# Fitting a nanobody to the helices of a DUF86 protein

A helical surface that mixes greasy and polar side chains poses a double problem. A binder has to cover the exposed hydrocarbon while offering hydrogen bonds to the amides and charged groups that it takes away from water. The target here, a bacterial DUF86 domain-containing protein, presents such a surface, with isoleucine, phenylalanine and proline set among asparagines, glutamines and lysines.

Target sequence: MYDKDILNLKSALNALNKIINYFSGYDNADGFYHNQRDFNASMMNFIVIGEMVSRLSDGTVDKYKNVDWYKIRGFRNIIAHNYFGIDAEEVWDIIQNHLPELQIELQKMITSKECVSEESSELDRWR

Starting nanobody (VHH): QVQLVESGGGLVQAGGSLRLSCAASGNIRKIVAMGWYRQTPGSQRELVATIINTKRGFAGNTNYVDSVKGRFTISGDNAKNTVYLQMSSLKPEDTAVYYCNLDLWNDEVDDVDTYWGQGTQVTVSS

Predicted complex (target, then binder):
Amino acid sequence: MYDKDILNLKSALNALNKIINYFSGYDNADGFYHNQRDFNASMMNFIVIGEMVSRLSDGTVDKYKNVDWYKIRGFRNIIAHNYFGIDAEEVWDIIQNHLPELQIELQKMITSKECVSEESSELDRWR
Amino acid sequence: QVQLVESGGGLVQAGGSLRLSCAASGNIRKIVAMGWYRQTPGSQRELVATIINTKRGFAGNTNYVDSVKGRFTISGDNAKNTVYLQMSSLKPEDTAVYYCNLDLWNDEVDDVDTYWGQGTQVTVSS
């Protein structure tokens, strides 16, 4: 069965992975912030995450309560509407302390939705 | 070809300590992050600790799940492509299979390639 949530989750996960890749080239928030190419690319990818999350069905949002959906959407709104008020240390903290957890939750959601038959337990033994 | 080899698991009494190791070998490109996850039967894998690779290497940018903060320490050795998890003050609820995780950047697809180890059992008896 086709599931639009899977496509949106995969797009959010790709955007998240790009942010972590850009982040990994810096030692501190100030250095990251002042590289406008990498910082701006990361901010655009936060917007992508928020947009893809906003497209998720209520059923998915309600099932995965470990994810703070309001914070994700709220941060996208800050970037979209108050870009020059963004706090570099806050962005750094979000990437360092929250994105790794979100990455795993997004992967769990994708895996759960792709694995829809009881045969997947037996297939897992053969993988 | 990338391989992850975990070691250091085993049986330990509550209050004890273990040190897990995970060595990455093979075609190792740009390491973005490494981490430790754990899984109990009937549950999905949960994050335990991560360390992000920066141009200073595995020197900081660690994250821990709240239940292990102050008890577990993740560290790495970039020269060996190895990450460690020092586990102290172990509790029976820490019993799980522990998996090493590796994210390598793949320029061809503009995304990470994620690798997992086979897992190492940690059992904490009361």

Residues are numbered sequentially along each chain, not by an antibody scheme. All structures and binding outcomes here are computed predictions, not measurements.

In the starting model, the nanobody's CDR1 lies against target Ile20 and Asn21, while CDR2 covers Phe23, Ser24 and the loop at Tyr26 and Asp27. CDR3 meets target Asn14, Asn17, Lys18 and Asn21, and also reaches Gln103 on a second helical stretch. The framework contacts that stretch between Gln96 and Lys108.

Each design below makes one substitution in the working design, meaning the best so far, and is compared with it.

## 1. Val32Ile in CDR1

Val32Ile gives a poorer predicted binder. The nanobody's Val32 rests against target Ile20, a simple match of two branched hydrocarbons. Isoleucine keeps that chemistry and adds one carbon, yet the complex can no longer be modelled with confidence. There may be little spare room here, although that cannot be checked without a reliable structure. Valine stays.

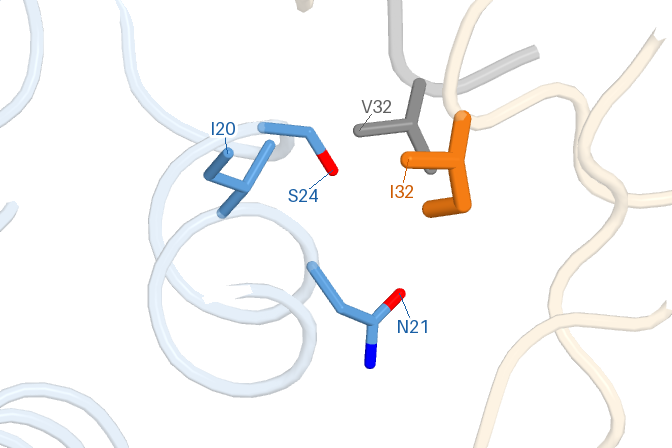
Val32Ile beside target Ile20, Asn21 and Ser24, with the old side chain in gray, the new one in orange and target residues in blue. These views use one predicted model apiece and draw its polar contacts as dashes; only those that persist from model to model count as bonds in the text.

## 2. Trp105Thr in CDR3

Trp105Thr is predicted to weaken binding greatly. The nanobody's Trp105 spreads its indole ring over target Asn17, Lys18 and Asn21. A broad aromatic face suits flat amide groups and the hydrocarbon stem of lysine, and threonine is probably too small to cover them. No dependable binding arrangement emerges, and the working design is unchanged.

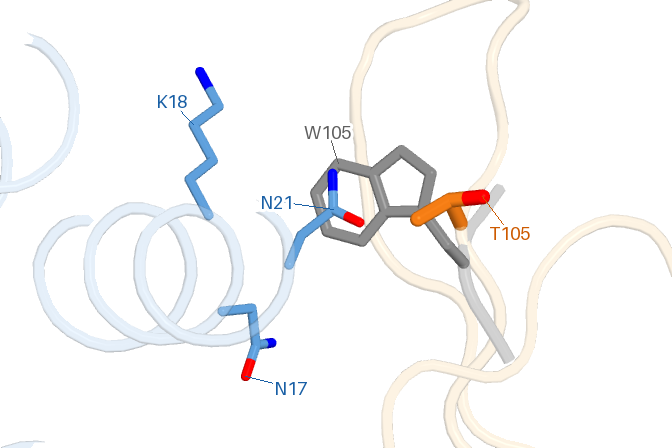
Trp105Thr with target Asn17, Lys18 and Asn21.

## 3. Trp105Glu in CDR3

With Trp105Glu, predicted binding is weaker. A carboxylate could in principle pair with target Lys18, but Glu105 makes no lasting contact with the target, and the nanobody settles in a different orientation. Charge appears to be a poor substitute for the ring's packing on Asn17, Lys18 and Asn21. Tryptophan is retained.

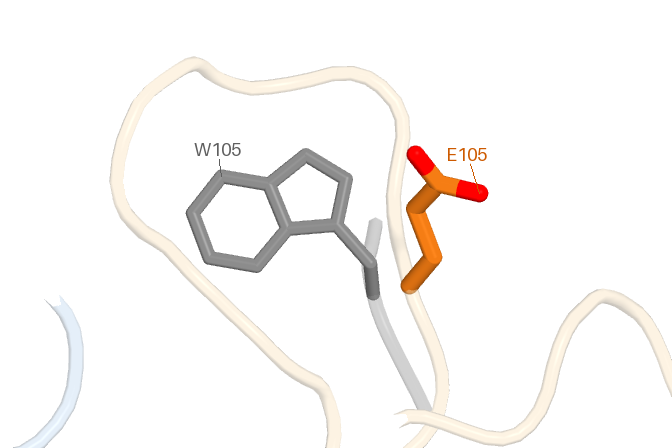
Trp105Glu, with the old binder laid onto the new pose and no target residue close enough to draw.

## 4. Ile52Leu in CDR2

Ile52Leu leaves predicted binding about the same. The nanobody's Ile52 packs against target Phe23 and Ser24, whereas leucine, the same size but branched differently, only grazes Ile20.

Its neighbours adjust. Binder Lys30 gains a hydrogen bond to target Ser24, and the backbone of Lys55 bonds to the backbone of that same serine. Meanwhile binder Val32 loses target Ile20, and Thr54 loses Tyr26 and Asp27. The gains and losses seem to cancel, and the substitution is not carried forward.

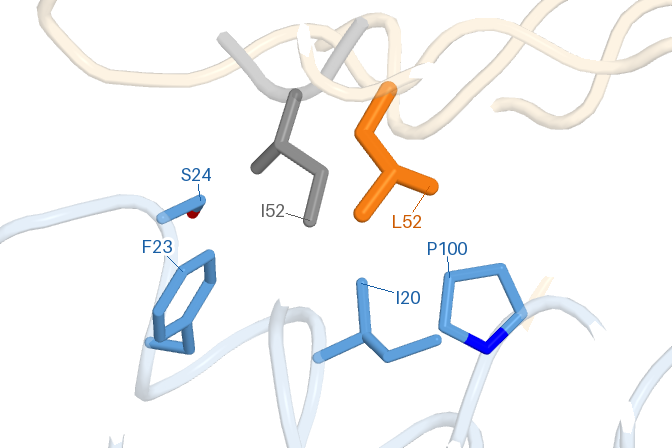
Ile52Leu with target Ile20, Phe23, Ser24 and Pro100.

## 5. Trp105Phe in CDR3

Trp105Phe comes out far behind in the prediction. Phenylalanine is still aromatic, but it has less surface than tryptophan to lay over target Asn17, Lys18 and Asn21, and the nanobody's placement becomes uncertain. An aromatic ring alone is apparently not enough, so Trp105 remains.

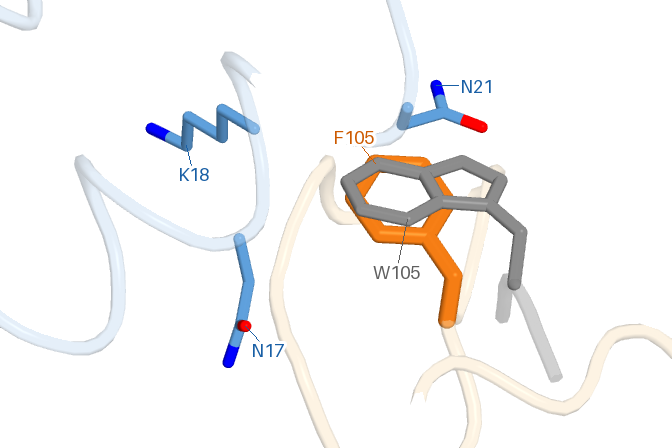
Trp105Phe with target Asn17, Lys18 and Asn21.

## 6. Trp105Tyr in CDR3

Trp105Tyr is a much poorer predicted binder. Tyrosine offers both a ring and a hydrogen-bonding group, as tryptophan does, but again no trustworthy complex results. Since threonine, glutamate, phenylalanine and tyrosine all fall short, the likeliest reading is that the patch at target Asn17, Lys18 and Asn21 favors the size and shape of the fused indole. The working design keeps it.

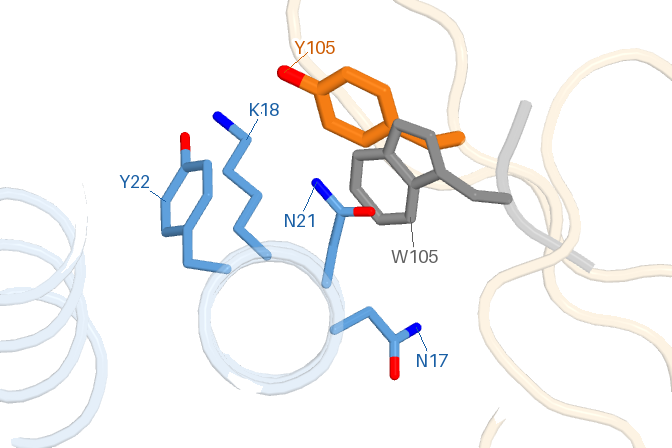
Trp105Tyr with target Asn17, Lys18, Asn21 and Tyr22.

## 7. Thr114Met in CDR3

Thr114Met is predicted to strengthen binding greatly. The nanobody's short Thr114 has no consistent contact with the target. Methionine, longer and flexible, reaches far enough to brush target Gln103 and Gln107, and elsewhere binder Ile52 picks up packing on target Ile20.

A nonpolar chain can lie along the methylene groups of glutamine, which may help seat the nanobody. Still, such light contacts do not fully explain so large a change. Met114 enters the working design.

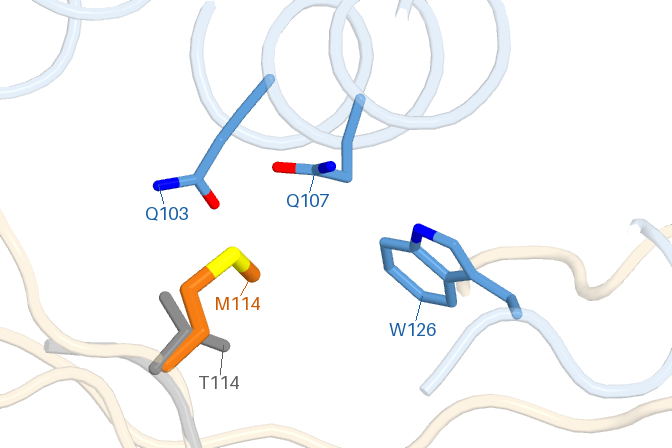
Thr114Met with target Gln103, Gln107 and Trp126.

## 8. Asp103Arg in CDR3

Asp103Arg is predicted to be very harmful. The nanobody's Asp103 hydrogen-bonds to the target's Gln103, which happens to share its number. Arginine keeps a bond to that glutamine and adds packing against it and target Ile104.

Elsewhere, binder Lys30, Thr54 and Lys55 gain contacts with target Ser24, while Ile52 loses its own. In the framework, Gln44 comes away from target Lys108 and Leu47 from Pro100. The long, positively charged side chain may be nudging the nanobody out of its fit, so richer local contact need not mean a better interface. Aspartate stays.

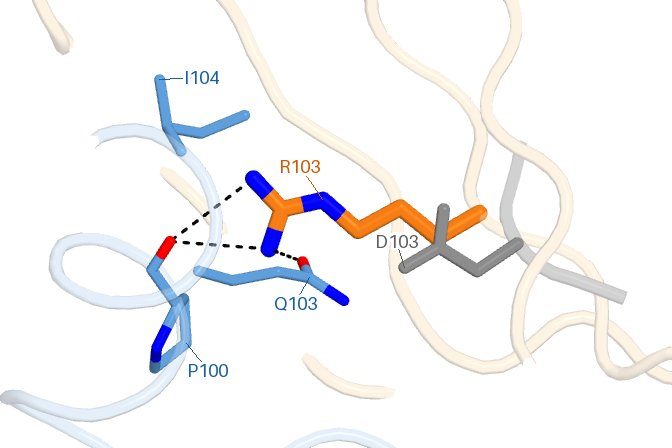
Asp103Arg with target Pro100, Gln103 and Ile104.

## 9. Lys55His in CDR2

Predicted binding is much weaker with Lys55His. The nanobody's Lys55 only skims target Ser24, Gly25 and Asp27, yet with histidine there is no reliable model of the complex. Those faint contacts do not account for the loss. Lysine's positive charge near Asp27 might matter, as might its effect on the shape of CDR2. The working design retains it.

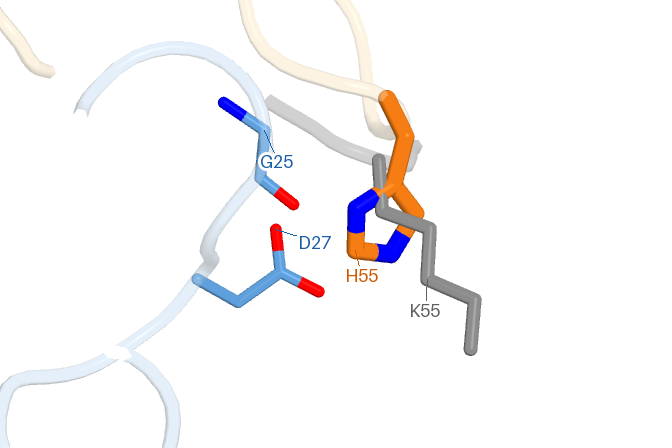
Lys55His with target Gly25 and Asp27.

## 10. Asp103Glu in CDR3

Asp103Glu is predicted to be harmless, with no clear benefit. Glutamate carries the same negative charge one carbon farther out and makes a hydrogen bond to target Gln103, just as aspartate does. The position seems to tolerate the extra length without profiting from it, and the substitution is not adopted.

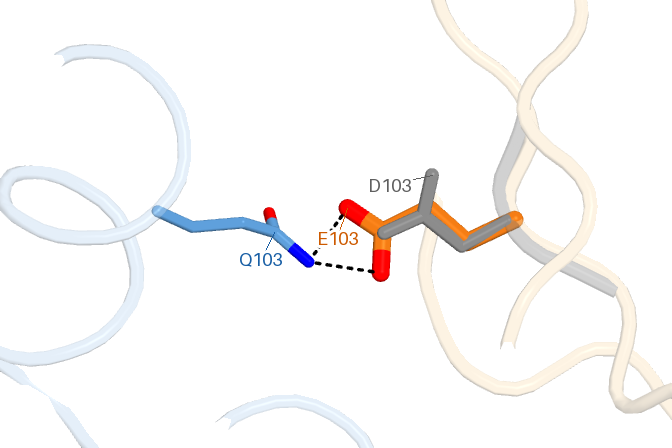
Asp103Glu with target Gln103.

## 11. Ile52Phe in CDR2

Ile52Phe comes out ahead in the prediction. In the working design, the nanobody's Ile52 packs against target Ile20, Phe23 and Ser24. Phenylalanine keeps Ile20 and Phe23, gives up Ser24, and extends to Gln96 and Pro100, so that it spans both helical stretches.

Nearby, binder Thr54 gains packing on target Gly25, and Asn61 forms a hydrogen bond to target Gln96 as the backbone of Thr62 loses one. The larger ring probably fills this mostly nonpolar patch better than either isoleucine or leucine. Phe52 joins Met114 in the working design.

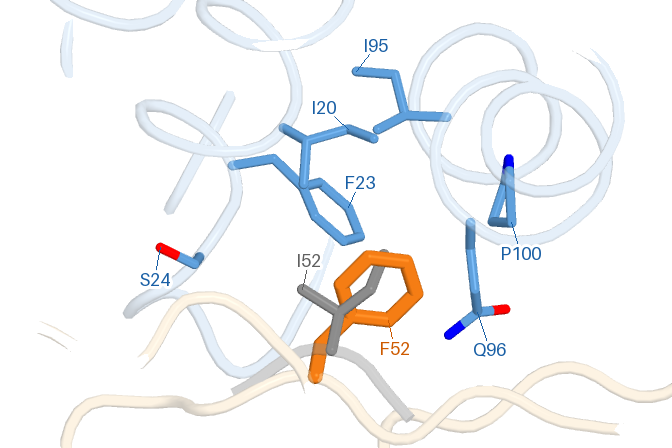
Ile52Phe with target Ile20, Phe23, Ser24, Ile95, Gln96 and Pro100.

## 12. Thr50Phe in CDR2

Thr50Phe makes little difference to predicted binding. The nanobody's Thr50 has only marginal contact with target Pro100, while phenylalanine packs against it, a natural pairing of an aromatic face with a proline ring. The backbone of binder Thr62 also regains its hydrogen bond to target Gln96.

However, target Gly25 loses its backbone hydrogen bonds with binder Asn53 and Lys55, along with the packing from Thr54. Better coverage of the proline seems to be paid for at the tip of CDR2. Threonine stays.

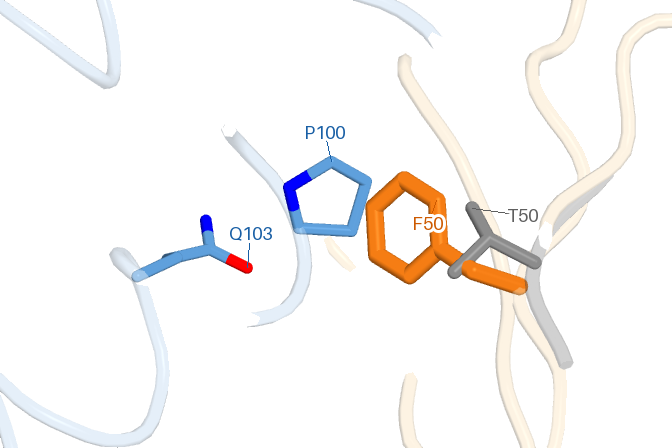
Thr50Phe with target Pro100 and Gln103.

## 13. Asp103Gln in CDR3

Asp103Gln yields a better predicted binder. The nanobody's new glutamine preserves the hydrogen bond to target Gln103, and binder Met114 now packs against that target residue too. Binder Thr54 trades its packing on target Gly25 for a backbone hydrogen bond with Ser24, while Asn53 loses its backbone bond to Gly25 and Trp116 loses contact with target Ile104.

Aspartate, glutamate, arginine and glutamine all bond to the same partner, so that bond cannot explain their differences. Glutamine is about as long as glutamate, which points to charge: a neutral amide may cost less to remove from water, and it avoids arginine's bulk. The substitution is carried forward.

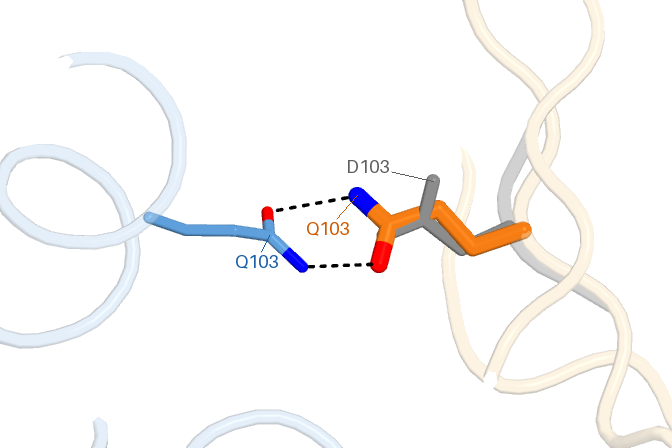
The nanobody's Asp103Gln with target Gln103.

## 14. Arg56Val in CDR2

Arg56Val neither helps nor harms predicted binding appreciably. The nanobody's Arg56 packs against target Asp27, which the shorter valine scarcely reaches. The starting model has a salt bridge here, but the working design shows only packing, which may be why little is lost. Arginine is left in place.

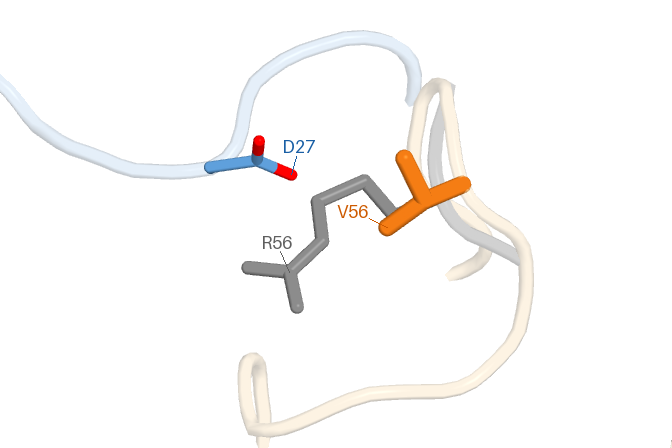
Arg56Val with target Asp27.

## 15. Asp111Leu in CDR3

Asp111Leu is predicted to weaken binding severely. The nanobody's Asp111 hydrogen-bonds to target Asn14 and Asn17, whose amides are good donors to a carboxylate. Leucine has a similar branched outline but no polar group in its side chain, and the complex is no longer confidently placed. Leaving those amides without a partner is a plausible cause. Aspartate is kept.

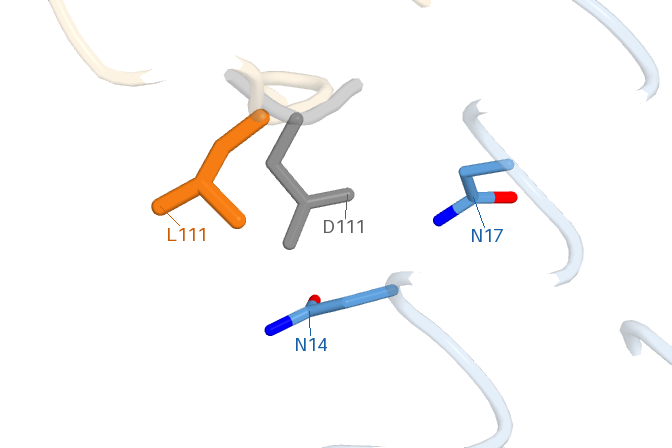
Asp111Leu with target Asn14 and Asn17.

## The resulting nanobody

The best design overall is design 13, which combines Thr114Met, Ile52Phe and Asp103Gln. It is a far better predicted binder than the starting nanobody, and its interface is modelled with confidence.

Final sequence: QVQLVESGGGLVQAGGSLRLSCAASGNIRKIVAMGWYRQTPGSQRELVATIFNTKRGFAGNTNYVDSVKGRFTISGDNAKNTVYLQMSSLKPEDTAVYYCNLQLWNDEVDDVDMYWGQGTQVTVSS

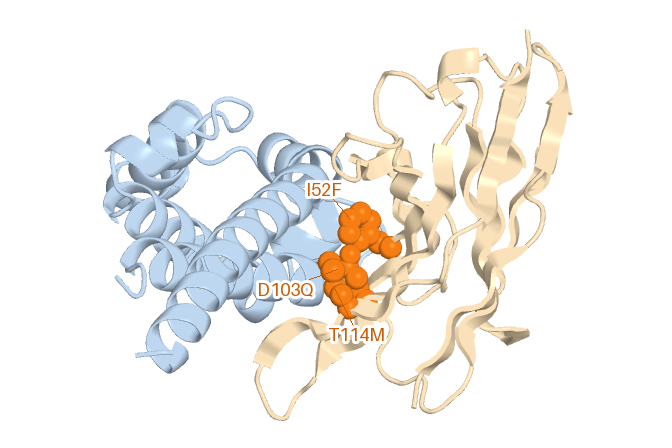
The whole final complex, with the target in pale blue, the nanobody in pale orange and the side chains that differ from the start as orange spheres.

## What this target wants from a binder

The predictions favor nonpolar side chains sized to their patches. Binder position 105 calls for tryptophan over target Lys18 and Asn21, position 52 for phenylalanine between Ile20, Phe23 and Pro100, and position 32 for the compact valine against Ile20. At position 114, methionine is favored for lying along target Gln103 and Gln107.

The polar positions are also selective. The models favor aspartate at binder position 111, facing target Asn14 and Asn17, and neutral glutamine at position 103, facing target Gln103. They also prefer lysine to histidine at position 55, whose backbone bonds to target Gly25 in the final model. Framework contacts with target Gln96, Asn97, Pro100, Glu101, Ile104 and Lys108 support the interface, though no substitution tests those framework residues.

The predictions argue against shrinking Trp105, enlarging Val32, placing arginine at binder position 103 or making Asp111 hydrophobic. Positions 50 and 56 tolerate the substitutions tried but gain nothing from them. Throughout, an added contact is best judged together with what the rest of the interface gives up to make it.